The target was a DUF4440 domain-containing protein from Dyadobacter. Its binding site lay where a helix runs beside an exposed strand, with loops at either end.

The target sequence was: MKSKINGIPMKKIVLFSFLTFCSFCSYAQASFSRPQDATECSNTFFKAMLDEDTNMLNDILSDDFSIVSFDGQQVDREMLTQGVAQGYITVDSGMISSTRTKNYGDVGVITGTWNVRGKIENNSFQNAVTYTVVSVKKGGSWKISTVQLTPVR

The starting design, an 84-residue minibinder, was: SPLDESNRETTMFLKALPGGLKLILLRETYKIAGKKLYFIYVYLNGEEVIHQPITEEKFNELVEKTKSGEITTLEDIIKVLESN

Folding the sequences together gives this model.
Amino acid sequence: MKSKINGIPMKKIVLFSFLTFCSFCSYAQASFSRPQDATECSNTFFKAMLDEDTNMLNDILSDDFSIVSFDGQQVDREMLTQGVAQGYITVDSGMISSTRTKNYGDVGVITGTWNVRGKIENNSFQNAVTYTVVSVKKGGSWKISTVQLTPVR
Amino acid sequence: SPLDESNRETTMFLKALPGGLKLILLRETYKIAGKKLYFIYVYLNGEEVIHQPITEEKFNELVEKTKSGEITTLEDIIKVLESN
């Protein structure tokens, strides 16, 4: 009988019992399933890269998305999602630091530092980059239009 | 609002662990409110199996022990979360 696997009630109980001991239950918990602001949208991108989650990438990347990679190449939406889906690009670990957002209503400009370890075409890499993410609210949802990665020297 | 996005700085630690396990540790710092919030997310084969607030002490311990290789399993993570 495997029905409890779908509902994993013990782990969800741990989640809720921890919350019931919190004296400030009104604090919002960040979530990756539906970004509520530009910052959450940016964080979801980095999570999707770790998870190799092409469905999440398809949900949060704008139709005209592009990324300038740390080698200076501009990669469009299809090339990124196919590269992730095929295992050409993988992320194994990372630290996103000092993430800050400038909010202009329907546009957020998110900056920070990404220390990342992964593989490209089965060759391991470890880089420190700064990033700029431009997130745009379209049709009631936040999408990412542009990512710029700049190597830290 | 003191909790607004423009007043928030985030740090996020991400690690792929053996067996399809993914660990994400998030810190949100709100300078105007003078508040720091810490969260853990754990995914097993793409399914979210843990999502909860944690203390600063547990956030730091999880980061350090994951970097050192002491944490590699879901049981290792749960031991930290259930410790006093």
């Amino acid at each position: 009988m495997k029905s409890k696997i779908n509902g994993i009630p013990m782990k969800k109980i741990v989640l809720f019992s921890f919350l019931t001991f919190c004296s400030f239950c009104s604090y919002a918990q960040a979530s990756f399933s539906r970004p509520q602001d530009a910052t959450e949208c940016s964080n979801t991108f980095f999570k999707a890269m770790l998870d190799e989650d092409t469905n999440m990438l398809n949900d949060i990347l704008s139709d005209d998305f592009s990324i300038v990679s740390f080698d200076g190449q501009q990669v469009d939406r299809e090339m990124l999602t196919q590269g992730v889906a095929q295992g050409y690009i993988t992320v194994d670990s990372g630290m996103i630091s000092s993430t800050r957002t400038k909010n202009y209503g329907d546009v957020g400009v998110i900056t920070g530092t990404w220390n990342v370890r992964g593989k490209i075409e089965n060759n391991s890499f470890q880089n420190a980059v700064t990033y700029t993410v431009v997130s745009v609210k379209k049709g009631g949802s936040w999408k990412i239009s542009t990512v710029q990665l700049t190597p830290v020297r | 609002s003191p909790l607004d996005e423009s007043n928030r700085e985030t740090t996020m630690f991400l690690k792929a662990l053996p067996g399809g396990l993914k660990l994400i540790l998030l810190r949100e710092t709100y300078k105007i409110a003078g508040k720091k919030l810490y969260f853990i997310y754990v995914y097993l084969n793409g399914e979210e199996v843990i999502h909860q607030p944690i203390t600063e002490e547990k956030f730091n311990e999880l980061v350090e022990k994951t970097k050192s290789g002491e944490i590699t399993t879901l049981e290792d993570i749960i031991k930290v979360l259930e410790s006093n």

Every structure and outcome you will meet here was a computational prediction, and none came from an assay. In the starting model, the binder's first strand paired with the target's exposed strand between D92 and T99, while binder side chains reached toward N43, K47 and L50 on the target helix. I'll call the best design at each point the reference.

Let's begin with K22I/I54V. Binder K22, on the second strand, lay against target L50, hydrogen bonded to its backbone and formed a salt bridge with D51. Binder I54, in a loop, had no steady contact. The pair left the binder's predicted hold far looser than the reference's. No reliable pose emerged. Losing the lysine's polar contacts was a plausible cause, though I54V could have contributed.

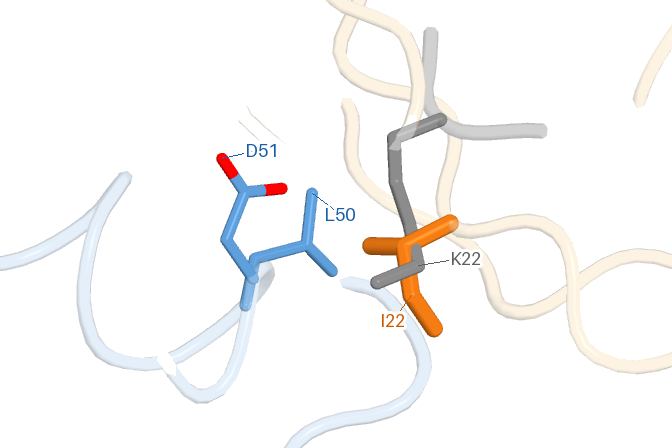
K22I is laid onto the earlier pose near target L50 and D51, with the old side chain gray, the new one orange and target residues blue. The close-ups each come from a single predicted structure, whose polar contacts are dashed; the text goes by what most predictions agree on, which may be fewer bonds.

Next came R8S/M12V/Y41W. On the binder's first strand, R8 formed a salt bridge with target D37, and M12 nestled among F32, N43 and I96. Binder Y41, on the third strand, also touched F32. This variant fell far short of the reference in predicted binding. It could not be placed with confidence, and the lost charge, shorter side chain and larger ring all remained suspects.

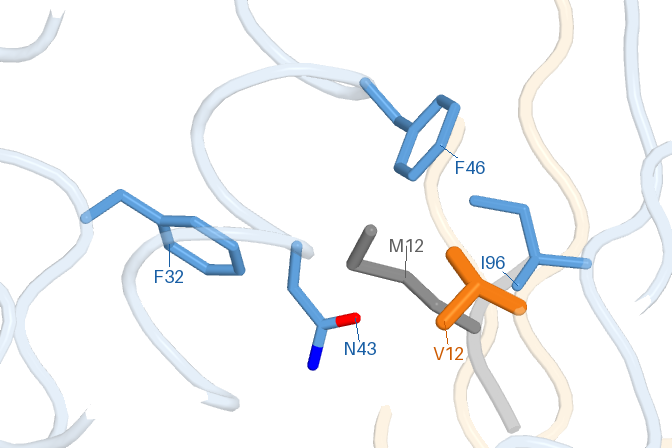
M12V is shown with target F32, N43, F46 and I96.

A16E changed a first-strand alanine that rested against target D92 and paired with its backbone. According to the model, it decreased binding. The glutamate kept the backbone hydrogen bond but brought a negative charge close to D92, so repulsion was the likely cost.

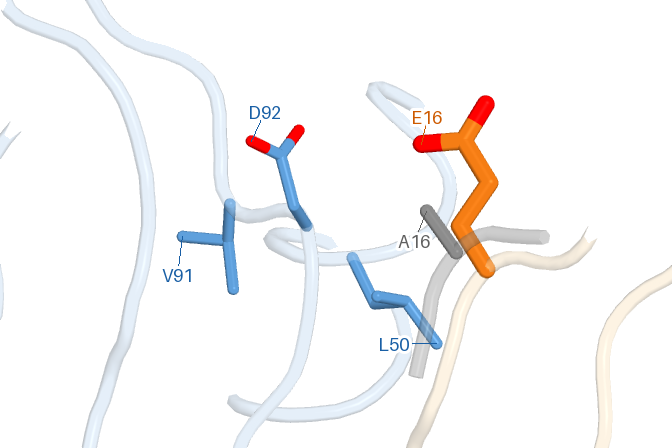
A16E is shown with target L50, V91 and D92.

Y43F removed the hydroxyl from a third-strand tyrosine that leaned on target K47. The prediction was a better binder, and this became the reference. The ring still met K47, but the pose shifted: binder L14 settled against target G94, K22 formed a salt bridge with E52, and V63 reached M95. Perhaps the less polar ring allowed better seating across the site.

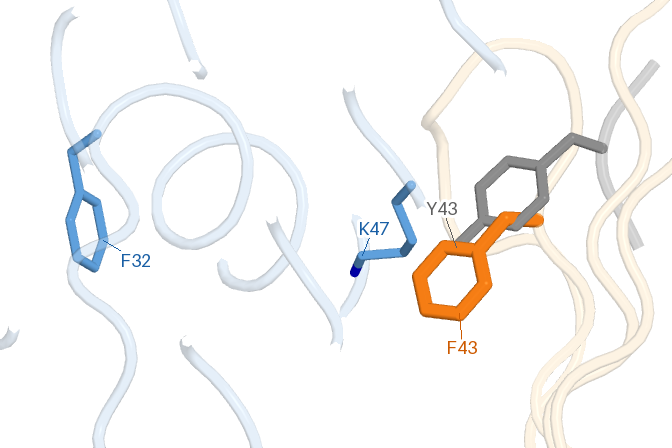
Y43F is shown with target F32 and K47.

On that background, T10M replaced a first-strand threonine whose backbone hydrogen bonded to target T99. When it was introduced, the modelled complex was weaker. The methionine touched target N43 and I96 and paired with the backbone of S98, while binder L14 lost its packing against G94, and K22 against L50. Making room for the longer side chain may have disturbed more useful contacts farther along.

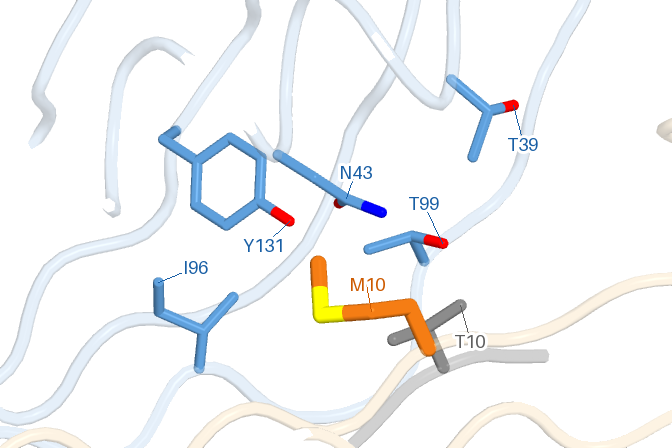
T10M is shown with target T39, N43, I96, T99 and Y131.

H51L altered a fourth-strand histidine that had no lasting target contact in the reference. Predicted binding was essentially unaffected, so the histidine stayed. The leucine only grazed target C25, and although binder F39 and P53 met target F21 in a shifted pose, these peripheral contacts apparently added little.

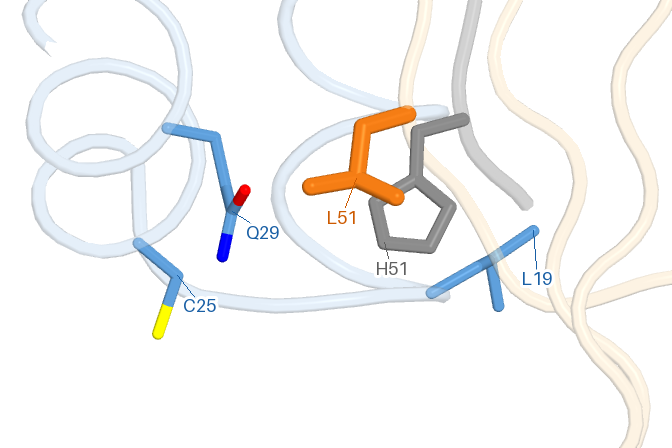
H51L is shown with target L19, C25 and Q29.

Now consider L14K/I78L. Binder L14, on the first strand, sat against target F46, L50 and G94 and paired with the G94 backbone. Binder I78, in the third helix, had no steady contact. These mutations left the predicted grip far looser. There was no dependable pose to inspect. A charge pushed into a hydrophobic patch would be costly, although this variant did not separate the two changes.

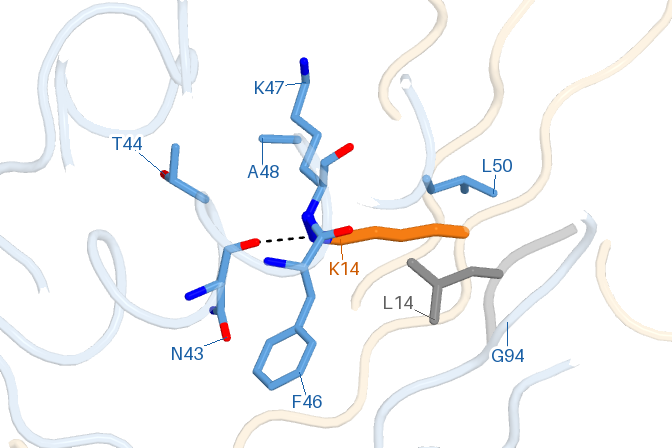
L14K is shown with target residues including F46, K47, L50 and G94.

E5D shortened a glutamate in the binder's first helix. It had hydrogen bonded to target A38, T39 and N103 and touched T101, despite lying near the like-charged D37. The variant underperformed the reference in computed binding. Aspartate kept those hydrogen bonds, but the binder moved, giving up the contacts with G94, E52 and M95 that had come with Y43F. The shorter reach may have pulled it out of position.

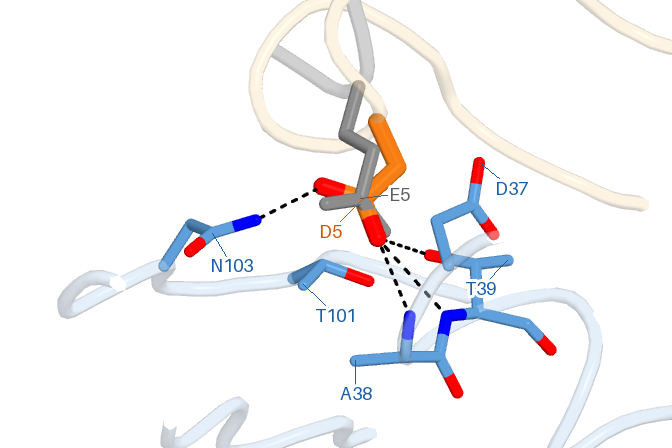
E5D is shown with target D37, A38, T39, T101 and N103.

L26I changed a second-strand leucine that just brushed target N43. In the model, it decreased binding. The isoleucine lay against target F32, and binder T10 gained a hydrogen bond to N43 as the pose shifted. These contacts did not explain the loss.

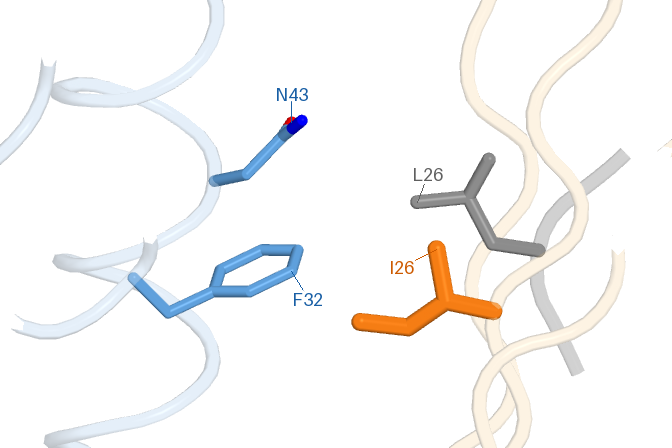
L26I is shown with target F32 and N43.

E9K/I24T/F39Y spanned the binder's first three strands. E9 had only skimmed target T99, I24 had rested on K47 and L50, and F39 had no steady partner. The computed result was a better binder, and all three mutations entered the reference alongside Y43F. K9 and Y39 engaged the target no more than their predecessors, T24 kept only K47, and binder T10 gained a hydrogen bond to N43. A smaller, more polar residue beside K47 may have helped, but no single mutation could be credited.

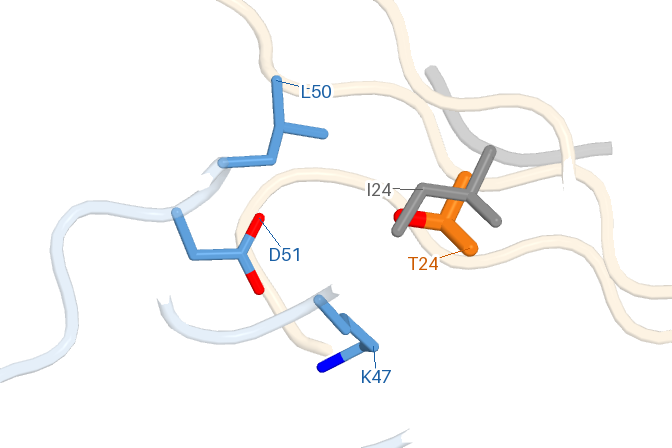
I24T is shown with target K47, L50 and D51.

E5Q/K22E changed both ends of the interface. Binder E5 still hydrogen bonded to target A38, T39 and N103, while K22 bonded to the L50 backbone, touched D51 and formed its salt bridge with E52. With both mutations introduced, the predicted complex was far weaker. Q5 merely touched D37, and E22 lost the lysine's polar bonds while placing a negative charge beside D51. Lost bonds and new repulsion offered a likely explanation.

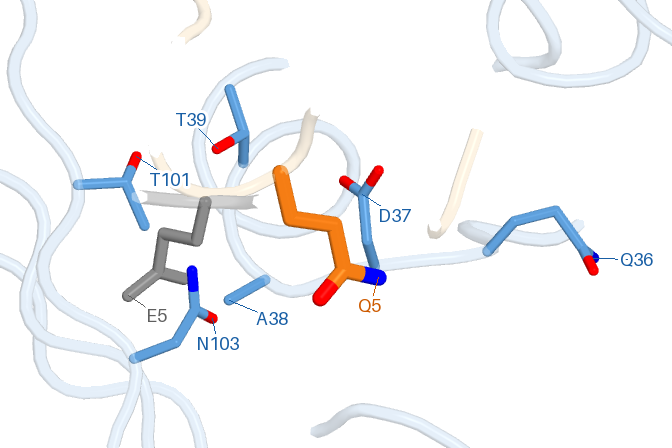
E5Q is shown with target Q36, D37, A38, T39, T101 and N103.

K9E/F13L restored glutamate where binder K9 grazed target T99, and trimmed the first-strand phenylalanine that lay on M95. Here, modelled binding was about the same, and the reference stood. E9 also just grazed T99, and L13 still met M95, suggesting that this contact did not require an aromatic ring.

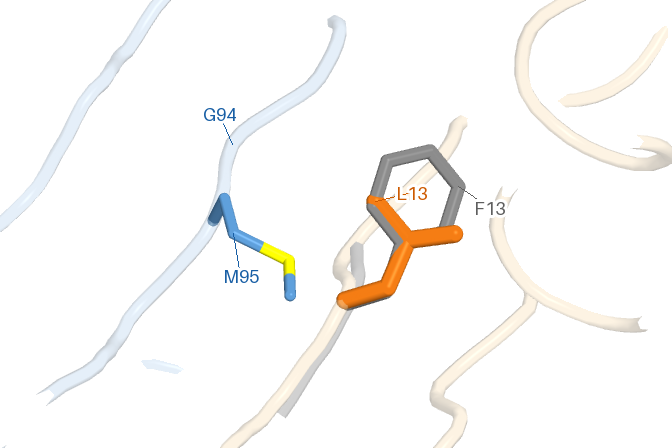
F13L is shown with target G94 and M95.

E5D/K22N returned to binder E5, with its hydrogen bonds around target T39, and K22, with its bonds to L50 and E52. The pair left the predicted hold looser. This time D5 lost the hydrogen bonds, while N22 touched L50 and D51 without the lysine's hydrogen bond or salt bridge. Since E5D alone had hurt an earlier reference, the missing lysine could not take all the blame.

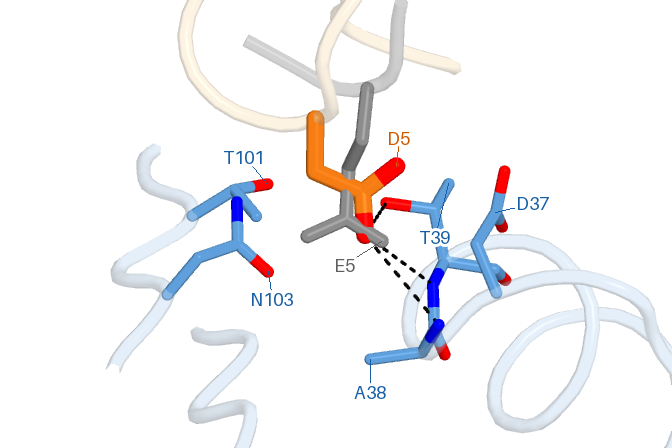
E5D, from the E5D/K22N variant, is shown with target D37, A38, T39, T101 and N103.

K9E/A33S again replaced the lysine that skimmed target T99, now together with a binder loop alanine that had no steady contact. This variant outperformed the reference in predicted binding and took its place. E9 lay against target S98 and hydrogen bonded to its backbone, while S33 found no partner. In the shifted pose, binder R8 met T39, T10 packed against N43 and Y41 reached K47, although E5 lost its bonds to T39. Reseating may explain the gain, but K9E had brought none alongside F13L, and A33S was never tried alone.

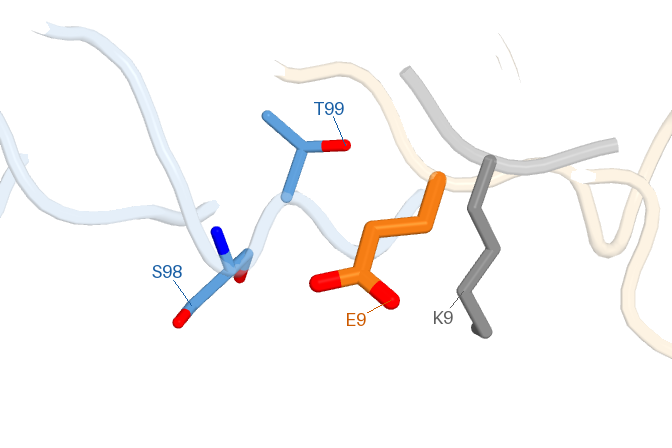
K9E is shown with target S98 and T99.

L14E put an acid in place of the binder leucine that sat against target F46, L50 and G94. According to the model, it sharply decreased binding. The glutamate kept the G94 backbone bond and still touched L50, but lost F46 and came close to the negative D51. Binder F43 also came away from target D51 and D53, and E48 lost a salt bridge with K47. Since the lysine variant had also fared badly, this position probably needed a nonpolar side chain.

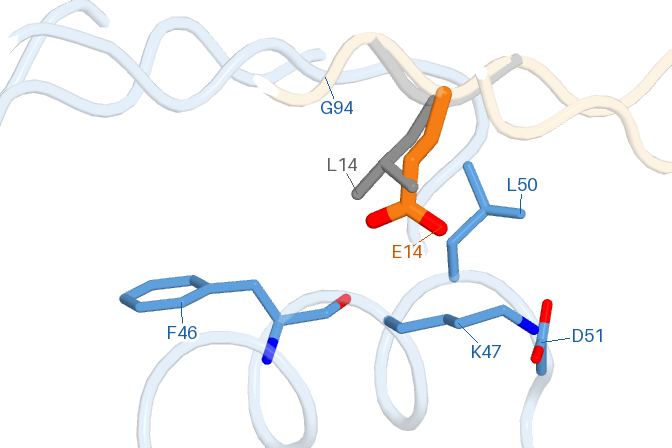
L14E is shown with the old binder laid onto the new pose, near target F46, K47, L50, D51 and G94.

E9D shortened the binder glutamate that touched target S98 and bonded to its backbone. Predicted binding was essentially unaffected, and the glutamate stayed. Aspartate bonded to the neighbouring T99 backbone instead, apparently a fair exchange, even though binder T10 no longer packed against N43.

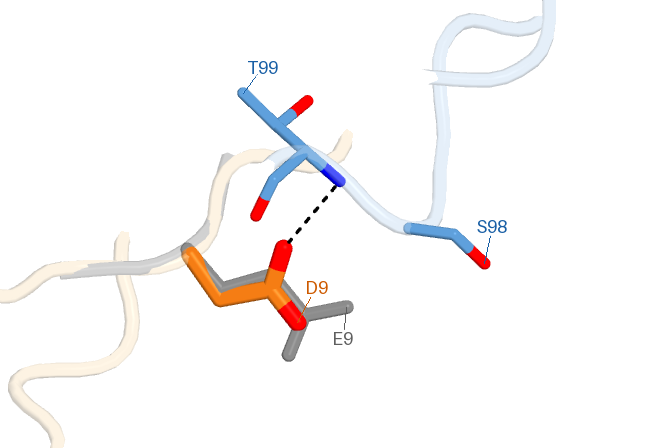
E9D is shown with target S98 and T99.

The best design overall therefore carried I24T/A33S/F39Y/Y43F, with position 9 back at its original glutamate. It was predicted to bind far better than the start, with a confidently modelled interface.

Its sequence was: SPLDESNRETTMFLKALPGGLKLTLLRETYKISGKKLYYIYVFLNGEEVIHQPITEEKFNELVEKTKSGEITTLEDIIKVLESN

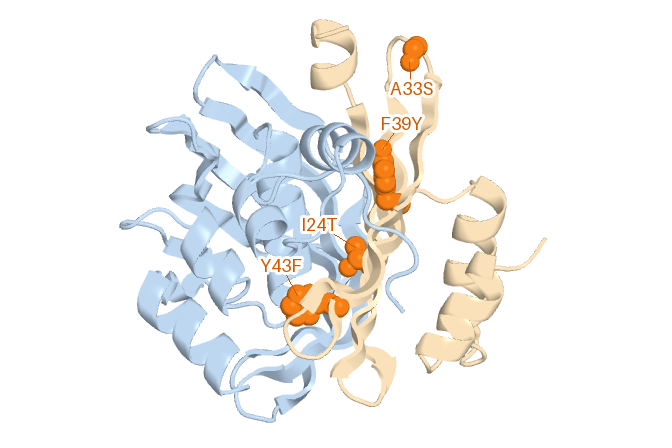
The whole final complex is shown with the target pale blue, the binder pale orange and the side chains that differ from the start as orange spheres.

So what did this target want? The predictions favored a binder strand paired along the target's exposed strand, with M12, L14 and A16 bonding to the backbones of I96, G94 and D92. They favored hydrophobic leucine at 14 against target F46 and L50, alanine over an acid at 16, and compact threonine over methionine at 10. Binder M12 covered N43 and I96 and R8 paired with D37, though neither was tested alone. Position 13 appeared to accept phenylalanine or leucine against M95, and position 9 took either acid.

Over the target helix, the predictions favored lysine at binder position 22 beside the acidic D51 and E52, and phenylalanine over tyrosine at 43, with T24, Y41 and E48 gathered around target K47. Glutamate at 5 and leucine at 26 were best left alone, even though neither was a steady contact in the final model. Above all, the predictions argued against a charge at position 14, against new acids beside the target's own, and against changes in side-chain length that kept or added local contacts while unseating the rest of the binder.